# Mutating a nanobody against a glutaredoxin

The target is glutaredoxin from a Spirochaetota bacterium.

Target sequence: MEQSTFDINEITYYKSKICPKCIPASRFLKKLKEDYPGVKVNEVEILFHMKVVKEAGIHSIPVIEAAGKRFYKAPTREEFLPLIGIKA

Starting nanobody, numbered sequentially along the chain: EVQLQESGGGLVQAGGSLRLSCAASGSTLKYYDLGWYRQAPGKQREVVAVISRTGITDYVDSVKGRFTISRDNAKNTVYLQMNSLKPEDTAVYYCNVIIRNFNRKSEWGKGTLVTVSS

Backbone model:
């Protein structure tokens, strides 16, 4: 049963199109959006938003941020879904 | 250590085209991700186009569809083809390696001036 996205926390994803290490994180988020269509991911292309990146204290990519937690690689769904308010 | 020198700037009418060149020495470009940056008077330097060592490119929205970054490993050179130029593209243009560790600094060259008249 698909869960409504109105209860889902906002996700911020710091990445770059030219970053090979970002591929697994991008894939994780793509599948997440496919499975939960209302999931909101704010993607930040770091190379074109350096002021935002500096103010956020980002020192490496990828970074997936939700509910005040930061992941530096694709998290497992087991650890991530509860964080963004999705119950299996 | 790679050394980069920009060229190809000049005065051009709005709607015109220029091709900028970034010649490398001291190392081969194939090991580097590179970018073109620009700095307009009184503004911060900003990235406008990037190209990875594997040929993947990206652009700031304001230049998408008008600018094309490319590399020629045989000539050890990166290019920026600028079409449909606008007065707001007026800036000094720089090329540099892309450093993914944001605590490191890179050295900037003199750049090449692009002036787009209306």
């Amino acid at each position: 049963m698909e869960q409504s996205t109105f209860d889902i926390n906002e996700i911020t994803y710091y990445k770059s199109k030219i970053c090979p290490k970002c591929i697994p994180a991008s894939r994780f988020l793509k599948k997440l959006k496919e499975d939960y269509p209302g999931v909101k991911v704010n993607e930040v292309e770091i190379l074109f938003h350096m002021k935002v990146v500096k103010e956020a204290g980002i020192h490496s990519i990828p970074v997936i941020e939700a509910a005040g937690k930061r992941f530096y690689k694709a998290p497992t769904r087991e650890e991530f879904l509860p964080l963004i308010g999705i119950k299996a | 250590e790679v050394q980069l020198q920009e060229s190809g700037g000049g005065l051009v009418q709005a709607g015109g085209s220029l091709r900028l060149s970034c010649a490398a020495s001291g190392s081969t470009l194939k090991y580097y991700d590179l970018g073109w940056y620009r700095q307009a008077p009184g503004k911060q330097r900003e990235v406008v186009a990037v190209i990875s060592r594997t040929g993947i490119t990206d652009y700031v929205d304001s230049v998408k569809g008008r600018f094309t970054i490319s590399r020629d490993n045989a000539k050890n050179t990166v290019y920026l083809q600028m079409n449909s130029l606008k007065p707001e593209d007026t800036a000094v243009y720089y090329c540099n390696v892309i450093i993914r560790n944001f605590n490191r600094k890179s050295e900037w060259g003199k750049g090449t001036l692009v002036t787009v008249s209306s």

All structures and binding effects here are computed predictions, not measurements.

## 1. Mutant I98E, R100S, N103K

The starting nanobody has no reliable placement on the target, so its CDR3 residues I98, R100 and N103 have no known partners. Is the predicted effect of I98E, R100S and N103K on affinity positive, negative, or null?

Negative. The mutant also lacks a reliable placement, so contacts cannot explain the decline. The starting design remains the parent sequence.

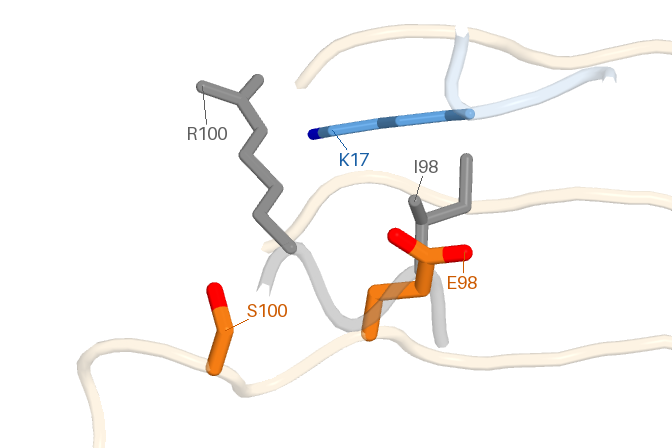
I98E and R100S near target K17, with the old binder overlaid on the new pose (old side chains gray, new orange, target residues blue). The close-ups each come from a single predicted structure, whose polar contacts are dashed; the discussion ignores those that don't recur across predictions.

## 2. Mutant F102Y

Binder F102, in CDR3, likewise has no defined contacts. What is the expected effect of F102Y on binding?

It is expected to diminish binding. The mutation adds only a hydroxyl, and the complex remains too uncertain to show why that hurts. F102 stays.

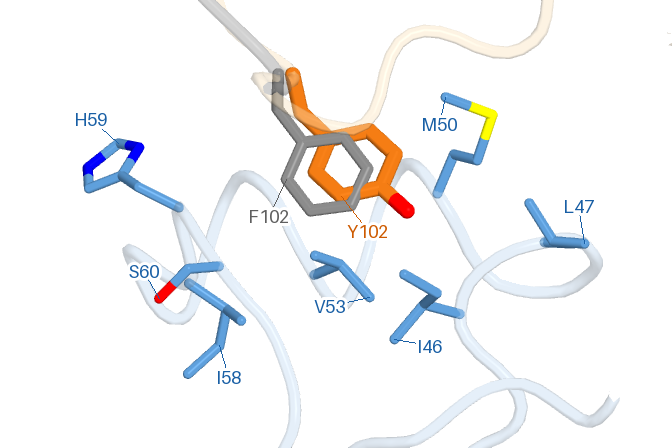
F102Y with target I46, L47, M50, V53, I58, H59 and S60.

## 3. Mutant D58L

Binder D58 is an acidic CDR2 residue with no established partner. Does D58L weaken or strengthen the modelled association with the target?

It strengthens it. The nanobody now takes a definite position, with L58 against target K17, E45, L47 and F48. Leucine probably suits the nonpolar L47 and F48, and it removes a negative charge that would lie near E45. This mutant becomes the parent sequence.

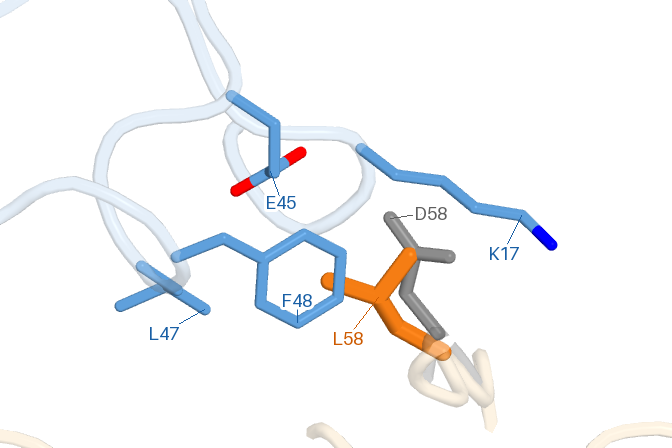
D58L with target K17, E45, L47 and F48.

## 4. Mutant D33N

Binder D33, in CDR1, rests against target I18. Does D33N loosen or tighten the predicted grip?

It loosens it greatly, and the binding position becomes uncertain. The contact with I18 does not explain so large a response to swapping an acid for its amide. The parent sequence is unchanged.

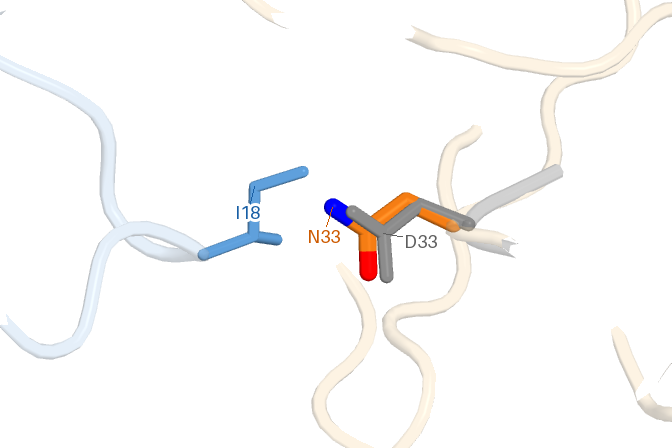
D33N beside target I18, with the mutant overlaid on the parent's pose.

## 5. Mutant N101Y

Binder N101, in CDR3, only grazes target H59. Is the computed effect of N101Y on affinity positive, negative, or null?

Positive. Y101 lies against target I46 and I61, and binder F102 gains contact with target S60. The ring likely covers nonpolar surface that the short, polar asparagine cannot. N101Y joins the parent sequence.

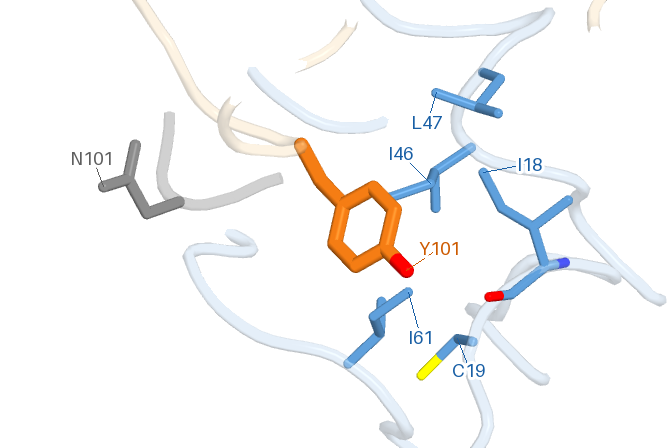
N101Y with target I18, C19, I46, L47 and I61, with the old binder overlaid on the new pose.

## 6. Mutant D33N, I56V, I98F

Binder D33 touches target I18, I56 in CDR2 touches target K17 and I18, and I98 touches target L47. What is the expected effect of D33N, I56V and I98F together?

They are expected to enhance binding, and all three are carried forward. N33 and V56 keep their predecessors' partners, F98 reaches target I18 as well as L47, and binder F102 gains target I61.

The wider reach of F98 may help, but no mutation can be credited separately. D33N, harmful alone in an earlier parent, is tolerated here, which suggests that its effect depends on the surrounding residues.

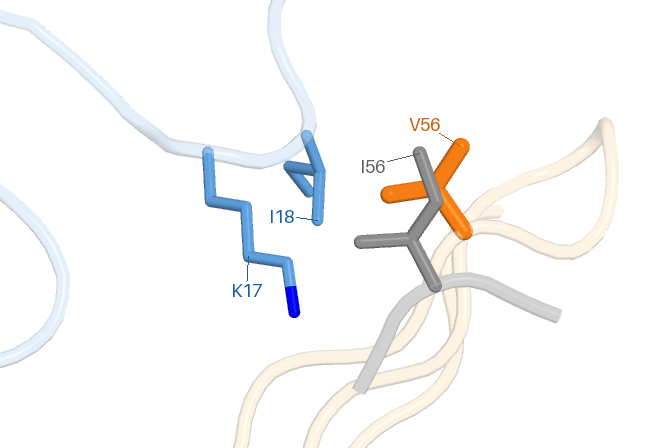
I56V with target K17 and I18.

## 7. Mutant R100G

Binder R100, in CDR3, makes no lasting contact with the target. Does R100G weaken or strengthen the predicted association?

It does neither to any clear degree. G100 also has no steady partner, and although binder V50 and F98 lose touch with target L47, the arginine appears dispensable. The parent sequence keeps R100.

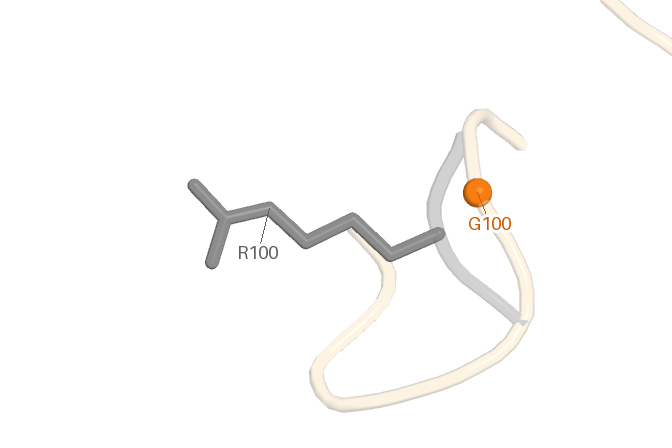
R100G, with no target residue close enough to draw.

## 8. Mutant T57S, L58F, F98W

In CDR2, the backbone of binder T57 hydrogen-bonds to target K17, and L58 meets target K17, E45, L47 and F48. Binder F98 spans target I18 and L47. Do T57S, L58F and F98W loosen or tighten the modelled grip?

They loosen it sharply, leaving no dependable binding position. Two enlarged side chains may crowd target L47, though the serine could also contribute. None is kept.

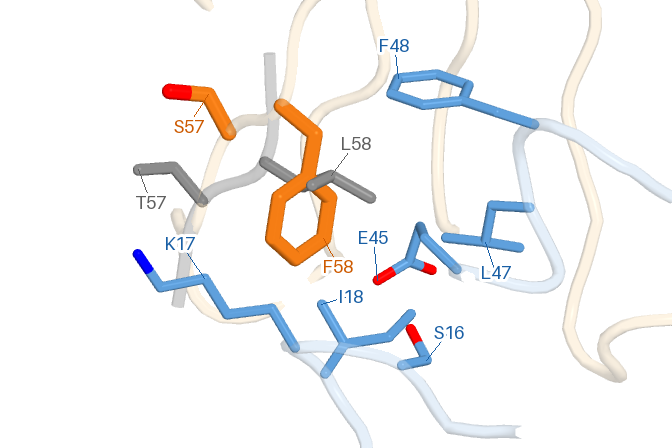
L58F and T57S with target S16, K17, I18, E45, L47 and F48.

## 9. Mutant F98T

The ring of binder F98 lies against target I18 and L47. Is the predicted effect of F98T on affinity positive, negative, or null?

Strongly negative, and the complex is no longer well defined. Threonine is smaller and more polar than phenylalanine or the earlier isoleucine, so it probably covers this hydrophobic spot poorly. F98 stays.

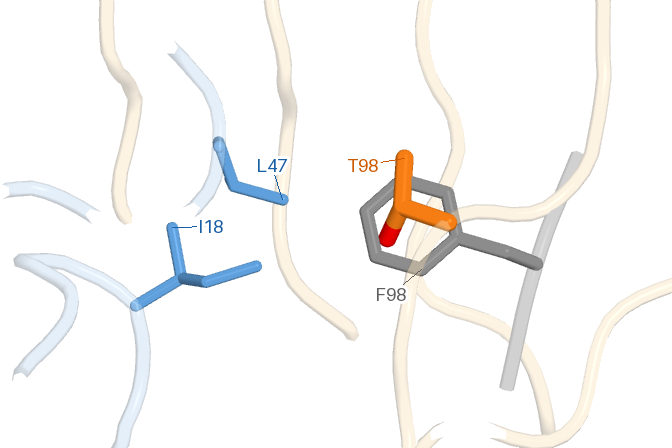
F98T with target I18 and L47.

## 10. Mutant V50G, S52D, L58Q

In the binder's CDR2, V50 touches target I18 and L47, S52 touches target I18, and L58 covers the patch around target F48. What is the expected effect of V50G, S52D and L58Q?

They are expected to diminish binding severely, and the nanobody loses its defined position. Plausibly, removing two nonpolar side chains while adding a charge near target I18 spoils the hydrophobic match. The parent sequence stands.

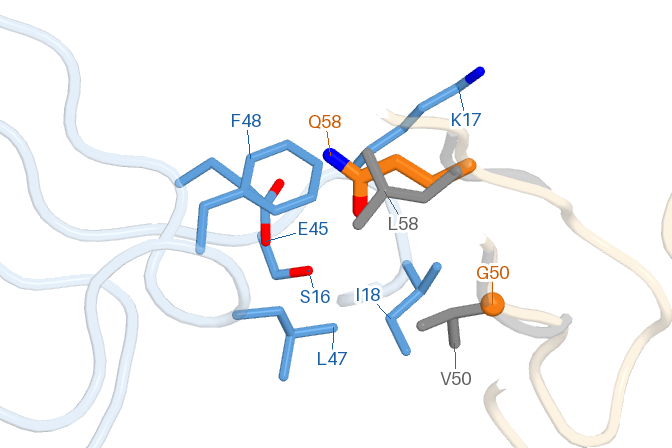
L58Q and V50G overlaid on the parent's pose, with target S16, K17, I18, E45, L47 and F48.

## 11. Mutant T57I, L58H, F98P

Binder T57 bonds through its backbone to target K17, while binder L58 and F98 share target L47 among their partners. Do T57I, L58H and F98P weaken or strengthen the computed association?

They weaken it greatly, and no trustworthy contacts remain. Histidine is more polar than leucine, and proline removes the aromatic ring and may distort the backbone, but the individual effects cannot be separated. All three are dropped.

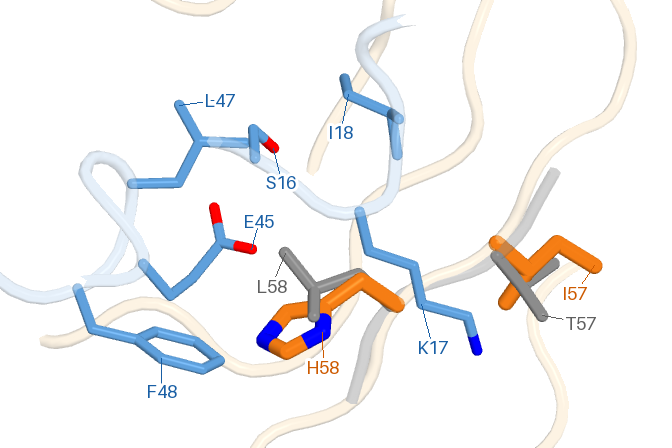
L58H and T57I overlaid on the parent's pose, with target S16, K17, I18, E45, L47 and F48.

## 12. Mutant F102L

Binder F102 nestles among target I46, M50, V53, I58, H59, S60 and I61. Does F102L loosen or tighten the predicted grip?

Neither: it is essentially unchanged. L102 keeps target I46, M50, V53 and H59 and adds a backbone hydrogen bond to target K54. Binder R104 gains contact with target M50, while binder Y101 loses a hydrogen bond to the backbone of target I18. Gains and losses seem to balance, and the parent sequence keeps F102.

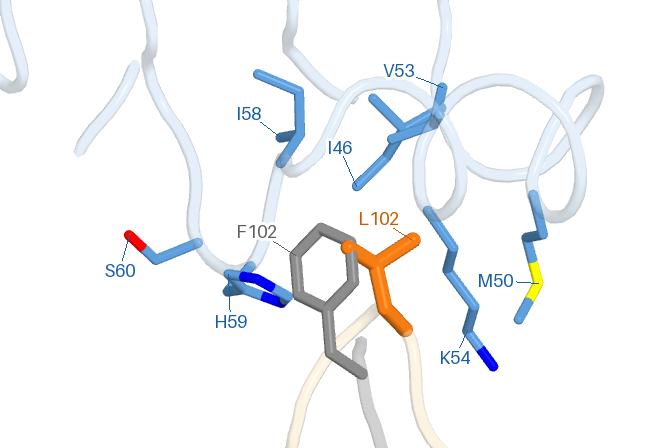
F102L with target I46, M50, V53, K54, I58, H59 and S60.

## 13. Mutant N33M, V56Y, Y101I

Binder N33 touches target I18, and V56 touches target K17 and I18. Binder Y101 hydrogen-bonds to the I18 backbone and contacts target I18, C19, I46 and I61. Is the modelled effect of N33M, V56Y and Y101I on affinity positive, negative, or null?

Strongly negative, with no reliable placement. Losing the ring at binder position 101, crowding target I18 with two larger residues, or both could be responsible. The parent sequence is retained.

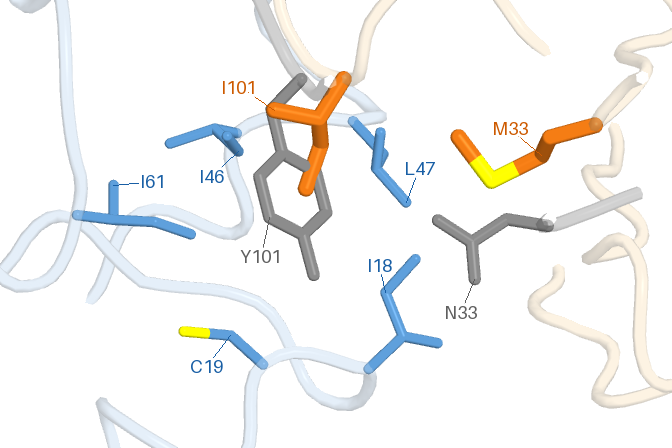
Y101I and N33M with target I18, C19, I46, L47 and I61.

## 14. Mutant V50T, L58N, Y59F

Binder V50 and L58 both lean on target L47, while Y59, also in CDR2, just brushes target F48. What is the expected effect of V50T, L58N and Y59F?

They are expected to diminish binding greatly, and the interface becomes uncertain. Threonine and asparagine roughly preserve size, so their polarity is a likely cause, although Y59F cannot be excluded. None is carried forward.

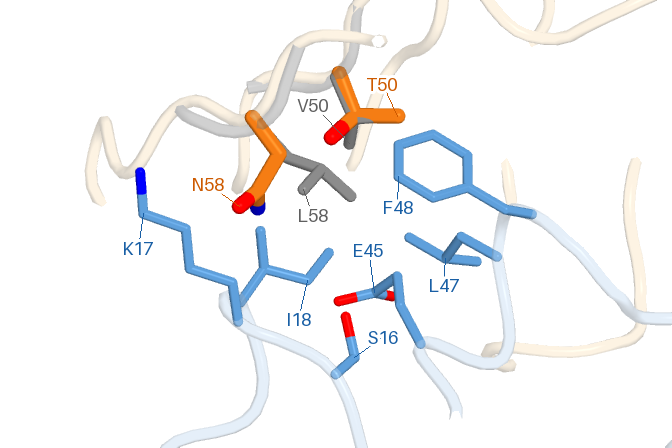
L58N and V50T overlaid on the parent's pose, with target S16, K17, I18, E45, L47 and F48.

## 15. Mutant V50W

Binder V50 sits against target I18 and L47. Does V50W weaken or strengthen the predicted association?

It weakens it drastically, and the nanobody can no longer be placed with confidence. Tryptophan is hydrophobic but probably too large for the space valine occupies. V50 stays.

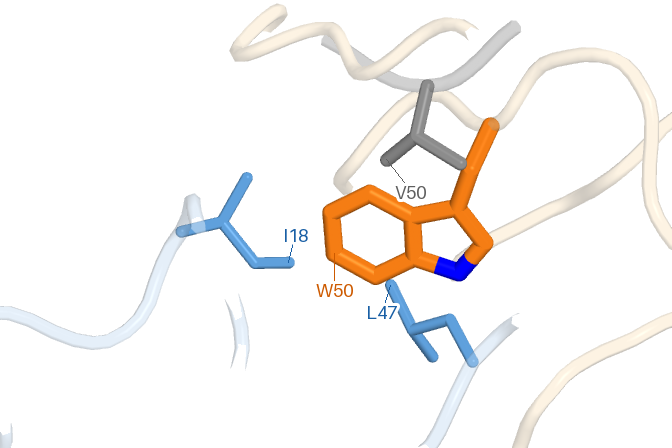
V50W with target I18 and L47.

## 16. Mutant S52N, V56E, Y101F

Binder S52, V56 and Y101 all touch target I18, with Y101 hydrogen-bonding to its backbone. V56 also meets target K17, and Y101 meets target C19, I46 and I61. Do S52N, V56E and Y101F loosen or tighten the modelled grip?

They tighten it, and all three are kept. N52 still touches target I18 and now hydrogen-bonds to its backbone, while E56 only skims target K17 and I18. F101 gives up the tyrosine's hydrogen bond but adds target S16 and L47 to its contacts. N52 may take over the polar role as the ring settles into nonpolar surroundings, though no mutation is tested alone.

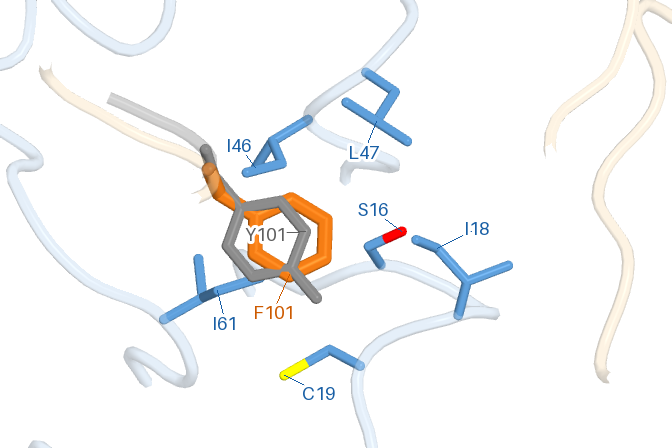
Y101F with target S16, I18, C19, I46, L47 and I61.

## What the target wants from a binder

Mutant 16 is the best design overall, with a confidently modelled interface and far better predicted binding than the start. Its net mutations are D33N, S52N, I56E, D58L, I98F and N101F.

Final sequence: EVQLQESGGGLVQAGGSLRLSCAASGSTLKYYNLGWYRQAPGKQREVVAVINRTGETLYVDSVKGRFTISRDNAKNTVYLQMNSLKPEDTAVYYCNVFIRFFNRKSEWGKGTLVTVSS

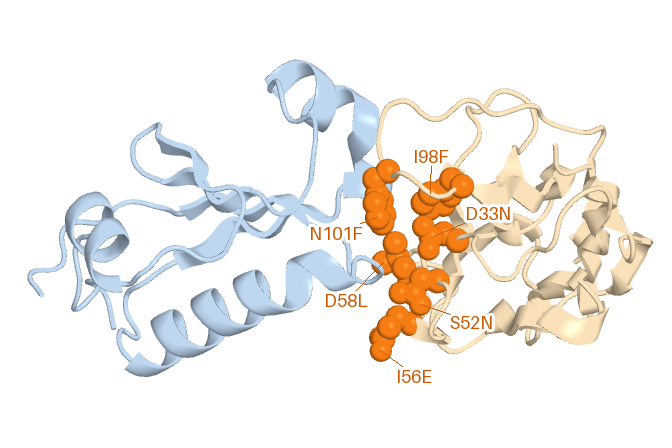
The final complex, with the target pale blue, the binder pale orange and side chains that differ from the start as orange spheres.

The predictions favor well-fitted hydrophobic side chains. Leucine at binder position 58 meets target L47 and F48, and the binder's framework residues V47 and V60 also touch F48. A compact valine at 50 and a phenylalanine at 98 cover target I18 and L47. An aromatic ring at 101 reaches target I46 and I61, while either phenylalanine or leucine at 102 suits target M50 and V53.

Hydrogen bonds complete the modelled interface, from binder N52 to the backbone of target I18 and from the binder's T57 backbone to target K17. Binder position 33, beside target I18, appears sensitive to context, whereas position 100 seems to need no side chain.

The predictions disfavor tryptophan at binder position 50, threonine at 98 and aspartate at 58. Glutamine, histidine, asparagine and phenylalanine at 58 also warrant caution, although each fares badly in combination with other mutations and is never tested alone.